# Minibinder designs against a DUF3168 domain-containing protein

The target was a DUF3168 domain-containing protein from a Sphingomonadales bacterium.

Target sequence: MMDLQAAFRARLVANTTINSLTGGRVAWGGRPQGTALPAIVLTKAAPGQDWTHGGTDGLIRPWVQFDIWSATYPSGAAIAVAVQSEMQRLTDVTAGGWVFKAPGELVGDQWPGPEDLPGGGTAYRVIQDYRFWAQPA

Starting binder sequence: DDDDEEEMERRFREMLRSGEISALERRIRRAFRNAGMSPETIDDIVAQIFAALARLADDPRSSELRLVFRVLRAVIESH

Predicted complex (target, then binder):
């Protein structure tokens, strides 16, 4: 059984649309530096989230932020649509020894303006927050 | 801004009612093709977009769809 973060990433890259749009560049952690675009950076959306053992049967409710980086608006928008479609599926998803209970809930979104890159060019961001239930399979 | 988002939603709802869906689909596909997406990826994401559009017609949870259409429309019209 993978840890929850690894399992969640595995779920996302198993979605062929997300994988194709991002080139598999889905990662937990900080802002991608030197990372090719487009990419998704995943973080815990609120500090102090406890993803260790939860209540009955290990059920927990993560709150995850997707920070979607892209070189163009169409690419970022497409990734946001694909992420929302995956997270709001009507069926549970099993990945990495975890069951992700359907559906996930979009609880926030931000569309900040483009950012100039130090080496030239522009990066676009879409920030989406999701909450969902998960438990060990 | 909020006024732009409401106008974009109104325009998209009018496009749905008028039956201009084929023209919208072609413009979206062109934008994705110009962004370098493969035909298979374009088919998948276009299907997801139009599934969301179908829910707008039957389920007016417009805020999430409005944001998606706002970005896609702005990019499509600018290209």
């Amino acid at each position: 059984m993978m840890d929850l973060q690894a399992a969640f990433r595995a779920r996302l890259v198993a979605n062929t649309t997300i994988n194709s749009l991002t080139g598999g560049r889905v990662a937990w952690g900080g802002r991608p530096q030197g990372t090719a675009l487009p990419a998704i950076v995943l973080t815990k959306a609120a500090p102090g989230q406890d993803w260790t053992h939860g209540g009955t049967d290990g059920l927990i409710r993560p709150w995850v932020q997707f920070d979607i980086w892209s070189a163009t608006y169409p690419s970022g928008a497409a990734i946001a649509v694909a992420v929302q479609s995956e997270m709001q599926r009507l069926t549970d998803v099993t990945a990495g020894g975890w069951v992700f209970k359907a559906p996930g809930e979009l609880v926030g979104d931000q569309w900040p303006g483009p950012e100039d890159l130090p080496g030239g060019g522009t990066a676009y961001r879409v920030i989406q927050d999701y909450r969902f239930w998960a438990q060990p399979a | 801004d909020d006024d732009d988002e409401e106008e974009m939603e109104r325009r998209f709802r009018e496009m749905l009612r008028s039956g201009e869906i084929s023209a919208l689909e072609r413009r979206i596909r062109r934008a994705f093709r110009n962004a370098g997406m493969s035909p298979e990826t374009i088919d998948d994401i276009v299907a997801q977009i139009f599934a969301a559009l179908a829910r707008l017609a039957d389920d007016p949870r417009s805020s999430e769809l409005r944001l998606v259409f706002r970005v896609l429309r702005a990019v499509i019209e600018s290209h």

All structures and binding effects described here, however plausible, were computed rather than measured.

## Binder helix 3 and its neighbours

Against the starting binder, which served as the first template, the Pro39Ala design tied on predicted affinity. Neither proline nor alanine made a lasting contact with the target from this position in helix 3, so the interface had little to gain or lose. The template kept its proline.

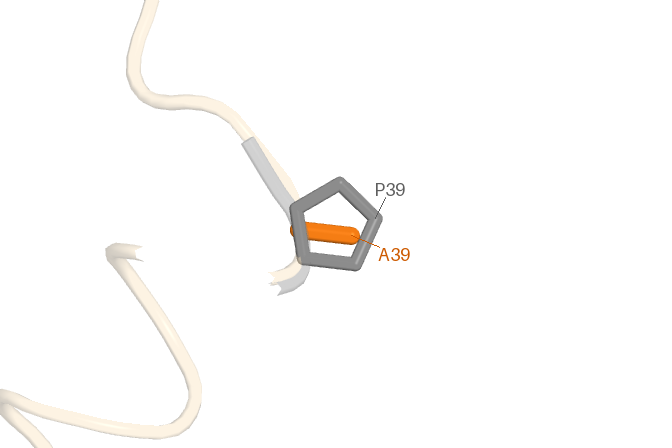
Pro39Ala, with no target residue near enough to draw; close-ups show the old side chain in gray, the new one in orange and target residues in blue. Dashes in these pictures mark polar contacts in a single prediction; the text follows the consensus of the predictions, so the two can differ.

For Ile45Thr, the prediction was weaker binding than the template's. Ile45, in helix 3, had rested against target Thr17, Ala78, Val81 and Ala82, a largely nonpolar helical surface. The threonine design could not be placed reliably on the target. A shorter side chain bearing a hydroxyl probably suited that greasy patch poorly.

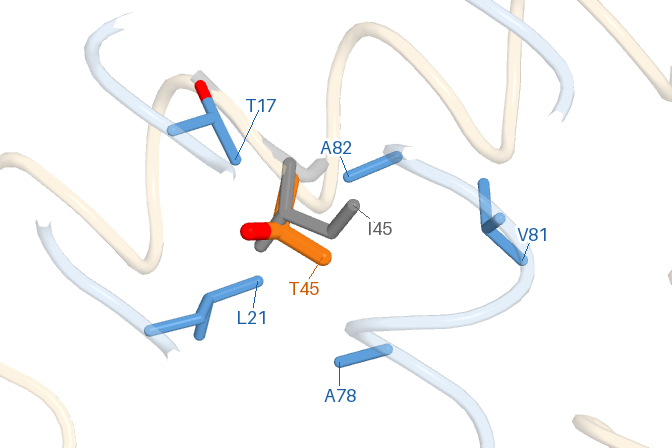
Ile45Thr with target Thr17, Leu21, Ala78, Val81 and Ala82.

Glu64Tyr and Val71Phe were modelled together, and they appeared to impair binding. In helix 4, Glu64 had only grazed target Gln84 and Gln88, while Val71 lay against target Ala77 and Trp111. No dependable binding arrangement emerged. The added aromatic bulk may have crowded the interface, but neither replacement could be singled out.

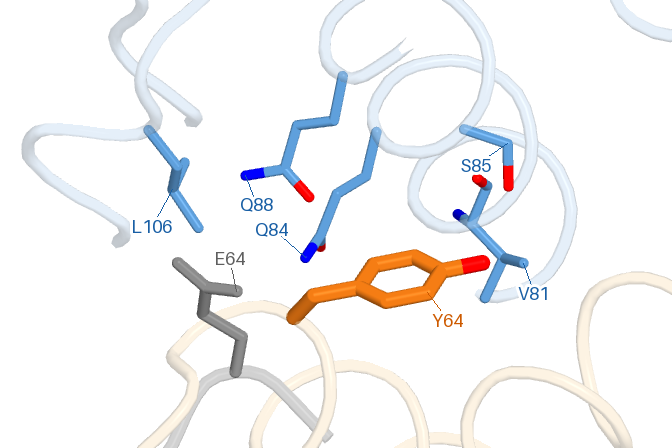
Glu64Tyr, laid onto the earlier design's pose, with target Val81, Gln84, Ser85, Gln88 and Leu106.

With Ile45Met and Gln48Thr, the binder was predicted to grip the target less well. The pair removed both the branched isoleucine and a helix 3 glutamine that had hydrogen-bonded to target Thr17 and touched target Ser85. Flexible methionine may have fitted the nonpolar patch less neatly, though the placement was too uncertain to tell. The starting binder remained the template.

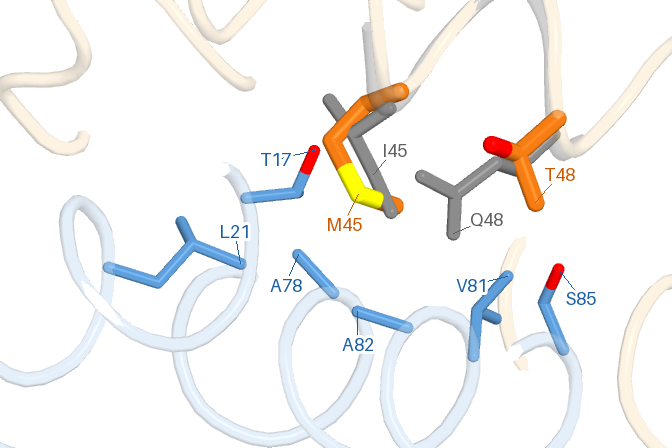
Ile45Met and Gln48Thr with target Thr17, Leu21, Ala78, Val81, Ala82 and Ser85.

## Binder helices 4 and 2

Following Ala74Val, the binder was expected to bind more strongly. Alanine at this helix 4 position had made no consistent contact, whereas valine reached target Tyr73 and Pro74. Its extra methyl groups presumably covered nonpolar ring surfaces that alanine was too short to meet. This design became the template.

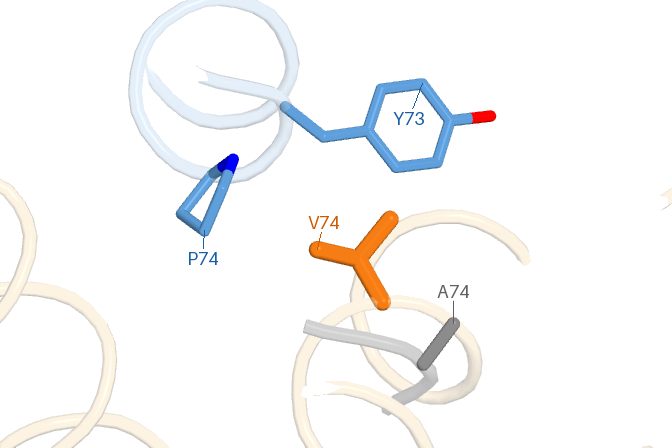
Ala74Val with target Tyr73 and Pro74.

Predicted binding, given Ile28Val and Ser63Arg, rose sharply. Position 28, in helix 2, stayed clear of the target with either residue. In helix 4, Ser63 had merely brushed target Gln84, Gln88 and Leu106, but arginine lay along target Leu106 and Val107 and hydrogen-bonded to their backbone. Its length and its hydrogen-bond donors suited the carbonyls of a strand.

Binder Glu64 also gained hydrogen bonds to target Gln84 and Gln88, while binder Leu67 left target Val81 and binder Val74 left target Pro74. Arg63 was the likelier source of the gain, although it was not tested alone. Both replacements entered the template.

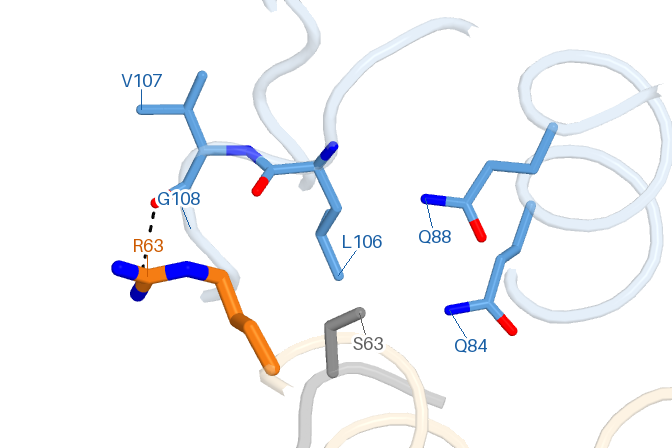
Ser63Arg with target Gln84, Gln88, Leu106, Val107 and Gly108.

Against this template, the Phe32Leu design lost on predicted affinity. From helix 2, phenylalanine had pressed against target Pro74 and Ala78, which leucine only skimmed. Nearby contacts rearranged, and binder Gln48 lost a hydrogen bond to target Ser85. The broad ring apparently covered these small target residues in a way the smaller leucine could not.

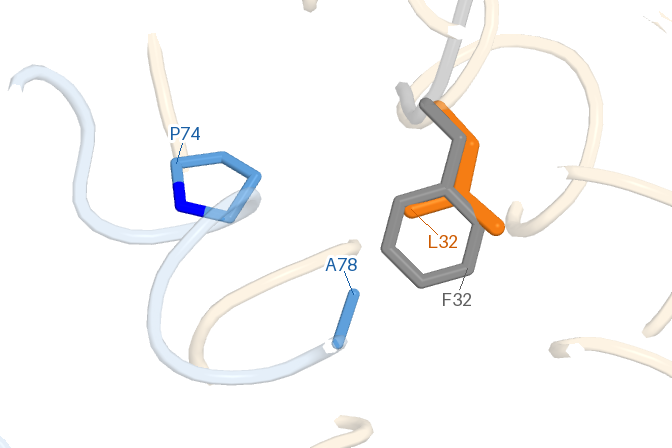
Phe32Leu with target Pro74 and Ala78.

For Phe32Leu combined with Ser78Lys, the prediction was greatly weakened binding. Binder Ser78, near the end of helix 4, had shared target Pro74 with Phe32, and the new design found no reliable placement. Because the loss exceeded that from Phe32Leu alone, lysine seemed to add harm, perhaps by putting a long, charged chain beside the proline.

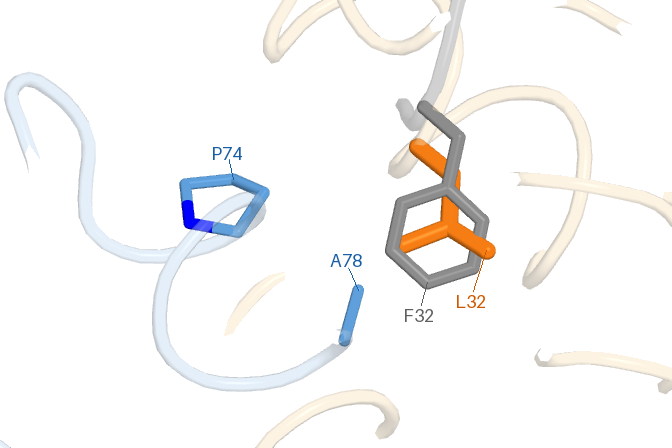
Phe32Leu, laid onto the earlier design's pose, with target Pro74 and Ala78.

## Around target Gln84 and the neighbouring strands

Glu64Trp and Val68Thr were modelled next, and they appeared to impair binding severely. Tryptophan kept the backbone hydrogen bond to target Gln84 and spread over target Met87, Gln88 and Tyr130, but gave up glutamate's hydrogen bond to Gln88 and its contact with target Leu106. Further along helix 4, threonine hydrogen-bonded to Gln84, which valine had scarcely reached.

Binder Arg66 gained a salt bridge to target Asp109, yet binder Arg63 lost its bond to the Leu106 backbone. The new contacts apparently did not repay the disturbance along the strand, and the template was retained.

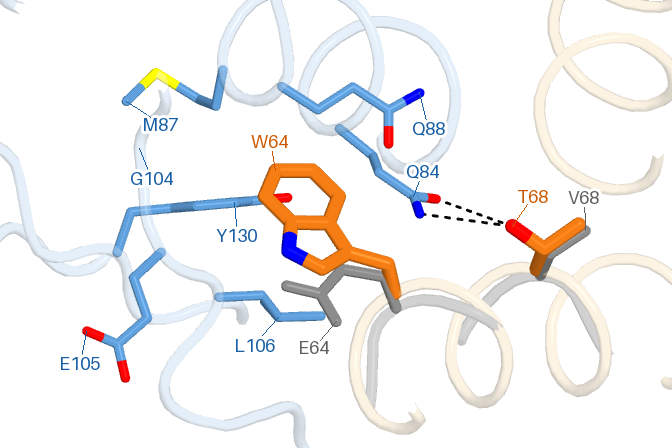
Glu64Trp and Val68Thr with target Gln84, Met87, Gln88, Leu106 and Tyr130.

With Arg63Lys and Leu67Tyr, the binder was predicted to grip the target far less well. Lysine kept the charge but lost arginine's backbone hydrogen bonds, making only glancing contact with target Leu106. Leu67, in helix 4, had nestled among target Gln84, Leu106, Asp109 and Gln128. Tyrosine left Asp109, reached target Trp111, and hydrogen-bonded to Gln128 and the target Ala80 backbone.

Binder Glu64 also lost its hold on Gln84 and Leu106. The weakened attachment to the strand was a plausible cause, though the two replacements were not separated.

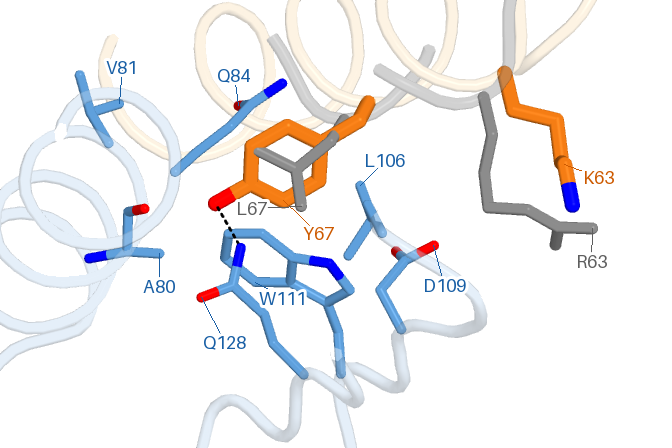
Leu67Tyr and Arg63Lys with target Ala80, Gln84, Leu106, Asp109, Trp111 and Gln128.

## Along the target helix bearing Val81

Following Ile45Phe and Ser78Gly, the binder was expected to bind much more weakly. Ile45 had fitted among target Thr17, Leu21, Ala78 and Ala82, and binder Ser78 had touched target Pro74. The new complex was too uncertain to interpret. Phenylalanine may have overfilled a site that suited isoleucine, and glycine may have loosened the end of helix 4.

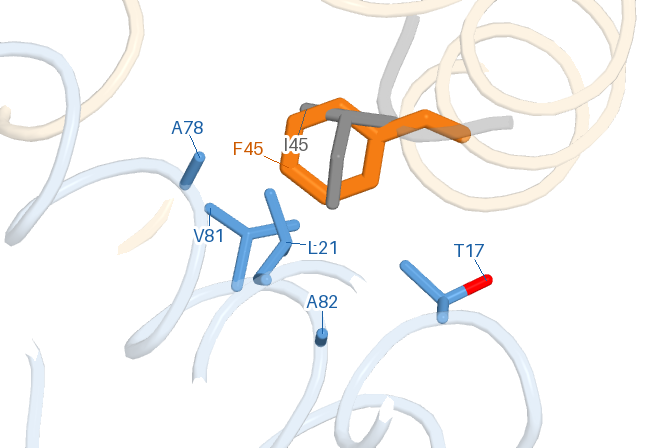
Ile45Phe with target Thr17, Leu21, Ala78, Val81 and Ala82.

Predicted binding, given Ala31Gly and Val68Tyr, rose. In helix 2, glycine came just within reach of target Pro74, where alanine had made no regular contact. Tyrosine lay against target Val81 and Gln84, plausibly filling space that valine had left open.

Binder Ala35 also met Pro74, binder Asp44 hydrogen-bonded to target Thr17, and binder Ile45 traded target Leu21 and Ala82 for Val81. The tyrosine offered the more direct explanation, but the glycine might have helped helix 2 settle. Both were carried into the template.

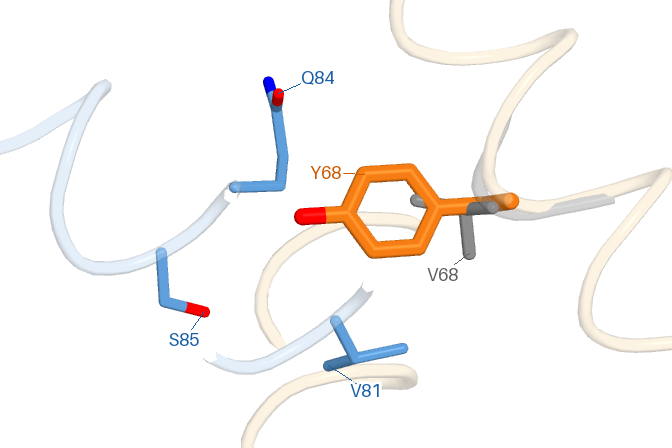
Val68Tyr with target Val81, Gln84 and Ser85.

## Binder helix 4 between the target's helix and strands

Against the updated template, the design with Leu67Phe and His79Gln tied on predicted affinity. Phenylalanine kept leucine's contacts with target Gln84, Leu106, Asp109, Trp111 and Gln128, and added target Ala80 and Val81. Position 79, the binder's last residue, stayed off the target either way.

Hydrogen bonds from binder Gln48 to target Thr17 and from binder Arg63 to the Leu106 backbone were lost, as was binder Val71's contact with target Ala77. Gains and losses seemed to cancel, and the template stood.

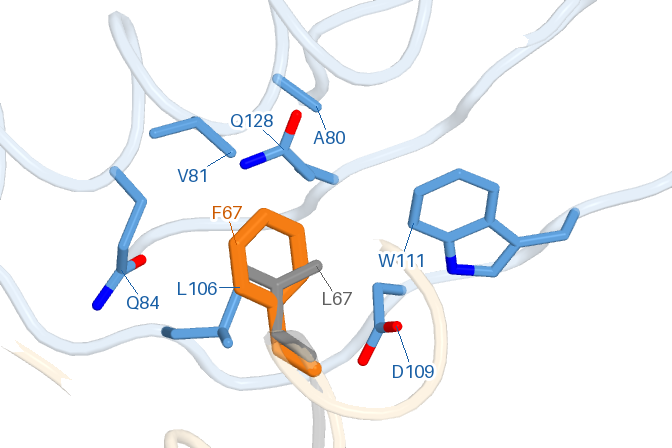
Leu67Phe with target Ala80, Val81, Gln84, Leu106, Asp109, Trp111 and Gln128.

For Glu64Met with Tyr68Met, the prediction was much weaker binding. Met64 added target Gln84 and Gln88 to glutamate's contact with target Leu106, and Met68 touched target Val81 and Gln84 as tyrosine had. Those contacts did not explain the loss. More telling, perhaps, binder Arg63 lost its bond to the target Val107 backbone, and binder Arg70 lost its salt bridge to target Asp109.

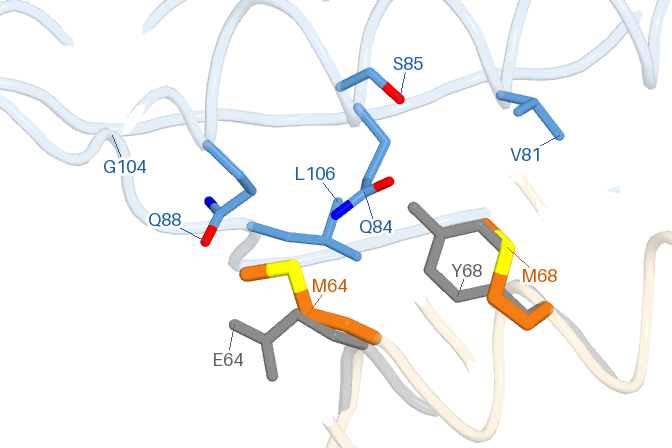
Glu64Met and Tyr68Met with target Val81, Gln84, Ser85, Gln88 and Leu106.

Leu67Phe was then modelled alone, and it appeared to leave binding unaffected. The ring again added target Ala80 and Val81, and binder Val71 again lost target Ala77. The site seemed to accept either hydrophobic side chain without rewarding the larger one, so the template kept leucine.

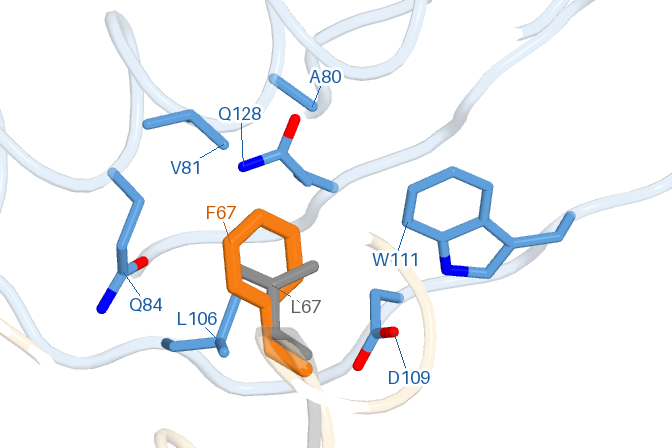
Leu67Phe with target Ala80, Val81, Gln84, Leu106, Asp109, Trp111 and Gln128.

With Glu64Asp and Leu67Arg, the binder was predicted to grip the target less well. The shorter aspartate hydrogen-bonded to target Gln88 but no longer touched target Leu106. Arg67 retained only Leu106 and target Asp109 from leucine's surroundings, with no salt bridge to the latter. Binder Arg63 also lost its side-chain packing along the strand and its bond to target Val107. A charge at 67 probably suited this partly nonpolar site poorly, though Asp64 may have shared the cost.

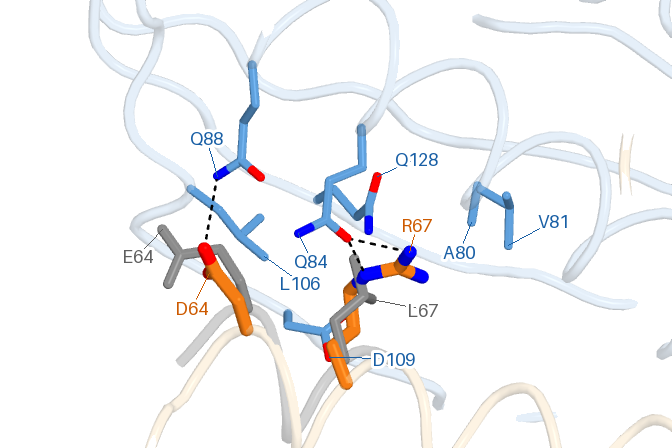
Leu67Arg and Glu64Asp with target Ala80, Val81, Gln84, Gln88, Leu106, Asp109 and Gln128.

Following Gln48Leu and Leu67Phe, the binder was expected to bind about as strongly as before. Leu48 exchanged glutamine's hydrogen bonds to target Thr17 and Ser85 for nonpolar contact with target Val81 and the same serine, while Phe67 sat as it had previously. Binder Glu64 gained a bond to target Gln84, and binder Asp44 and Arg63 lost theirs to Thr17 and target Leu106, respectively. Since Leu67Phe alone had been neutral, the Gln48 hydrogen bonds appeared replaceable. The template was unchanged.

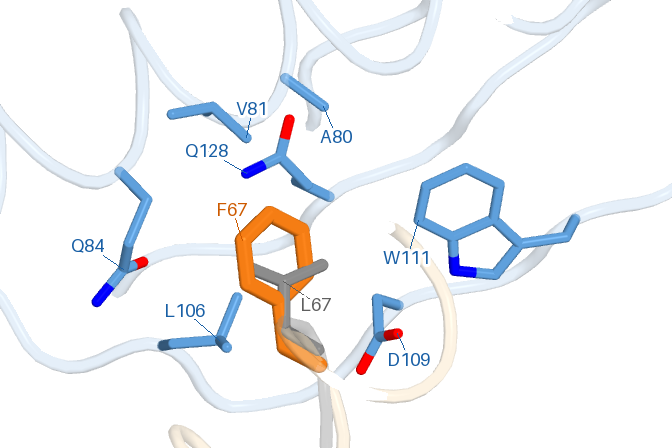
Leu67Phe with target Ala80, Val81, Gln84, Leu106, Asp109, Trp111 and Gln128.

Predicted binding, given Ala35Gly and Arg70Tyr, dropped steeply. Ala35, in helix 2, had touched target Pro74. Arg70, in helix 4, had lain against target Trp111 and held target Asp109 through both a salt bridge and a backbone hydrogen bond.

The binder shifted to a different position, with Tyr70 on target Thr17, Ala78 and Val81, and the Gly35 backbone bonded to target Gln84 and Gln88. Binder Asp44, Gln48 and Arg63 all lost hydrogen bonds. Removing the charged anchor may have allowed the move, but the glycine's part was not isolated.

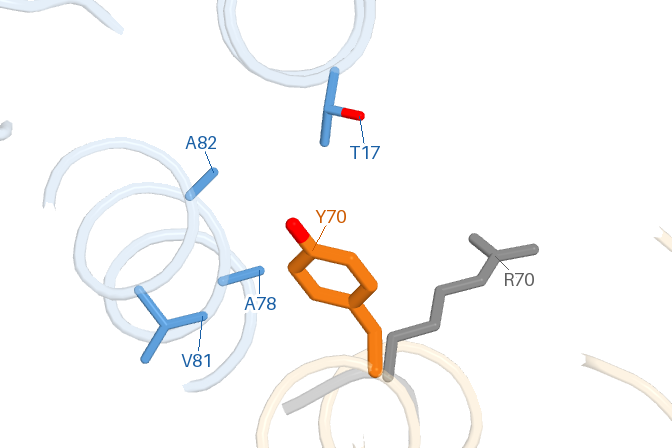
Arg70Tyr, with the old binder laid onto the new pose, and target Thr17, Ala78, Val81 and Ala82.

## What the predictions favored

The best design carried Ile28Val, Ala31Gly, Ser63Arg, Val68Tyr and Ala74Val. It was predicted to bind far better than the starting binder, and its interface was modelled with confidence.

Best binder sequence: DDDDEEEMERRFREMLRSGEISALERRVRRGFRNAGMSPETIDDIVAQIFAALARLADDPRSRELRLYFRVLRVVIESH

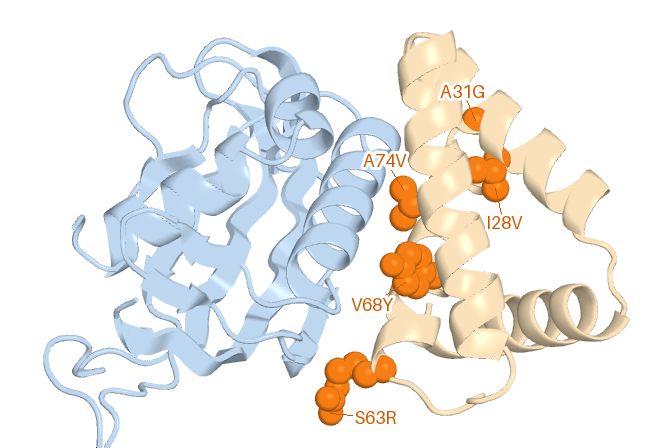
The whole final complex, with the target in pale blue, the binder in pale orange and side chains that differ from the start as orange spheres.

The predictions favored nonpolar cover over the target's helical face. That meant binder Phe32 on target Pro74 and Ala78, binder Ile45 and Ile49 around target Val81, binder Tyr68 over Val81 and target Gln84, and binder Val71 and Val74 beside target Trp111. Binder position 67 accepted leucine or phenylalanine, position 48 accepted glutamine or leucine, and the replacements at 39 and 79 made no evident difference.

Along the target's strand, the predictions favored long, polar side chains: binder Arg63 bonded to the backbone of target Leu106 and Val107, and binder Arg70 paired with target Asp109. Every design that replaced either arginine or binder Glu64 fared worse, although each also carried a second replacement.

The clearest things to avoid in the binder were shrinking Phe32 to leucine and putting polar threonine at 45. Paired replacements also cautioned against methionine or phenylalanine at 45, tyrosine or arginine at 67, and lysine at 78. Extra contacts elsewhere did not rescue the predicted affinity of designs whose hold on the strand had substantially loosened.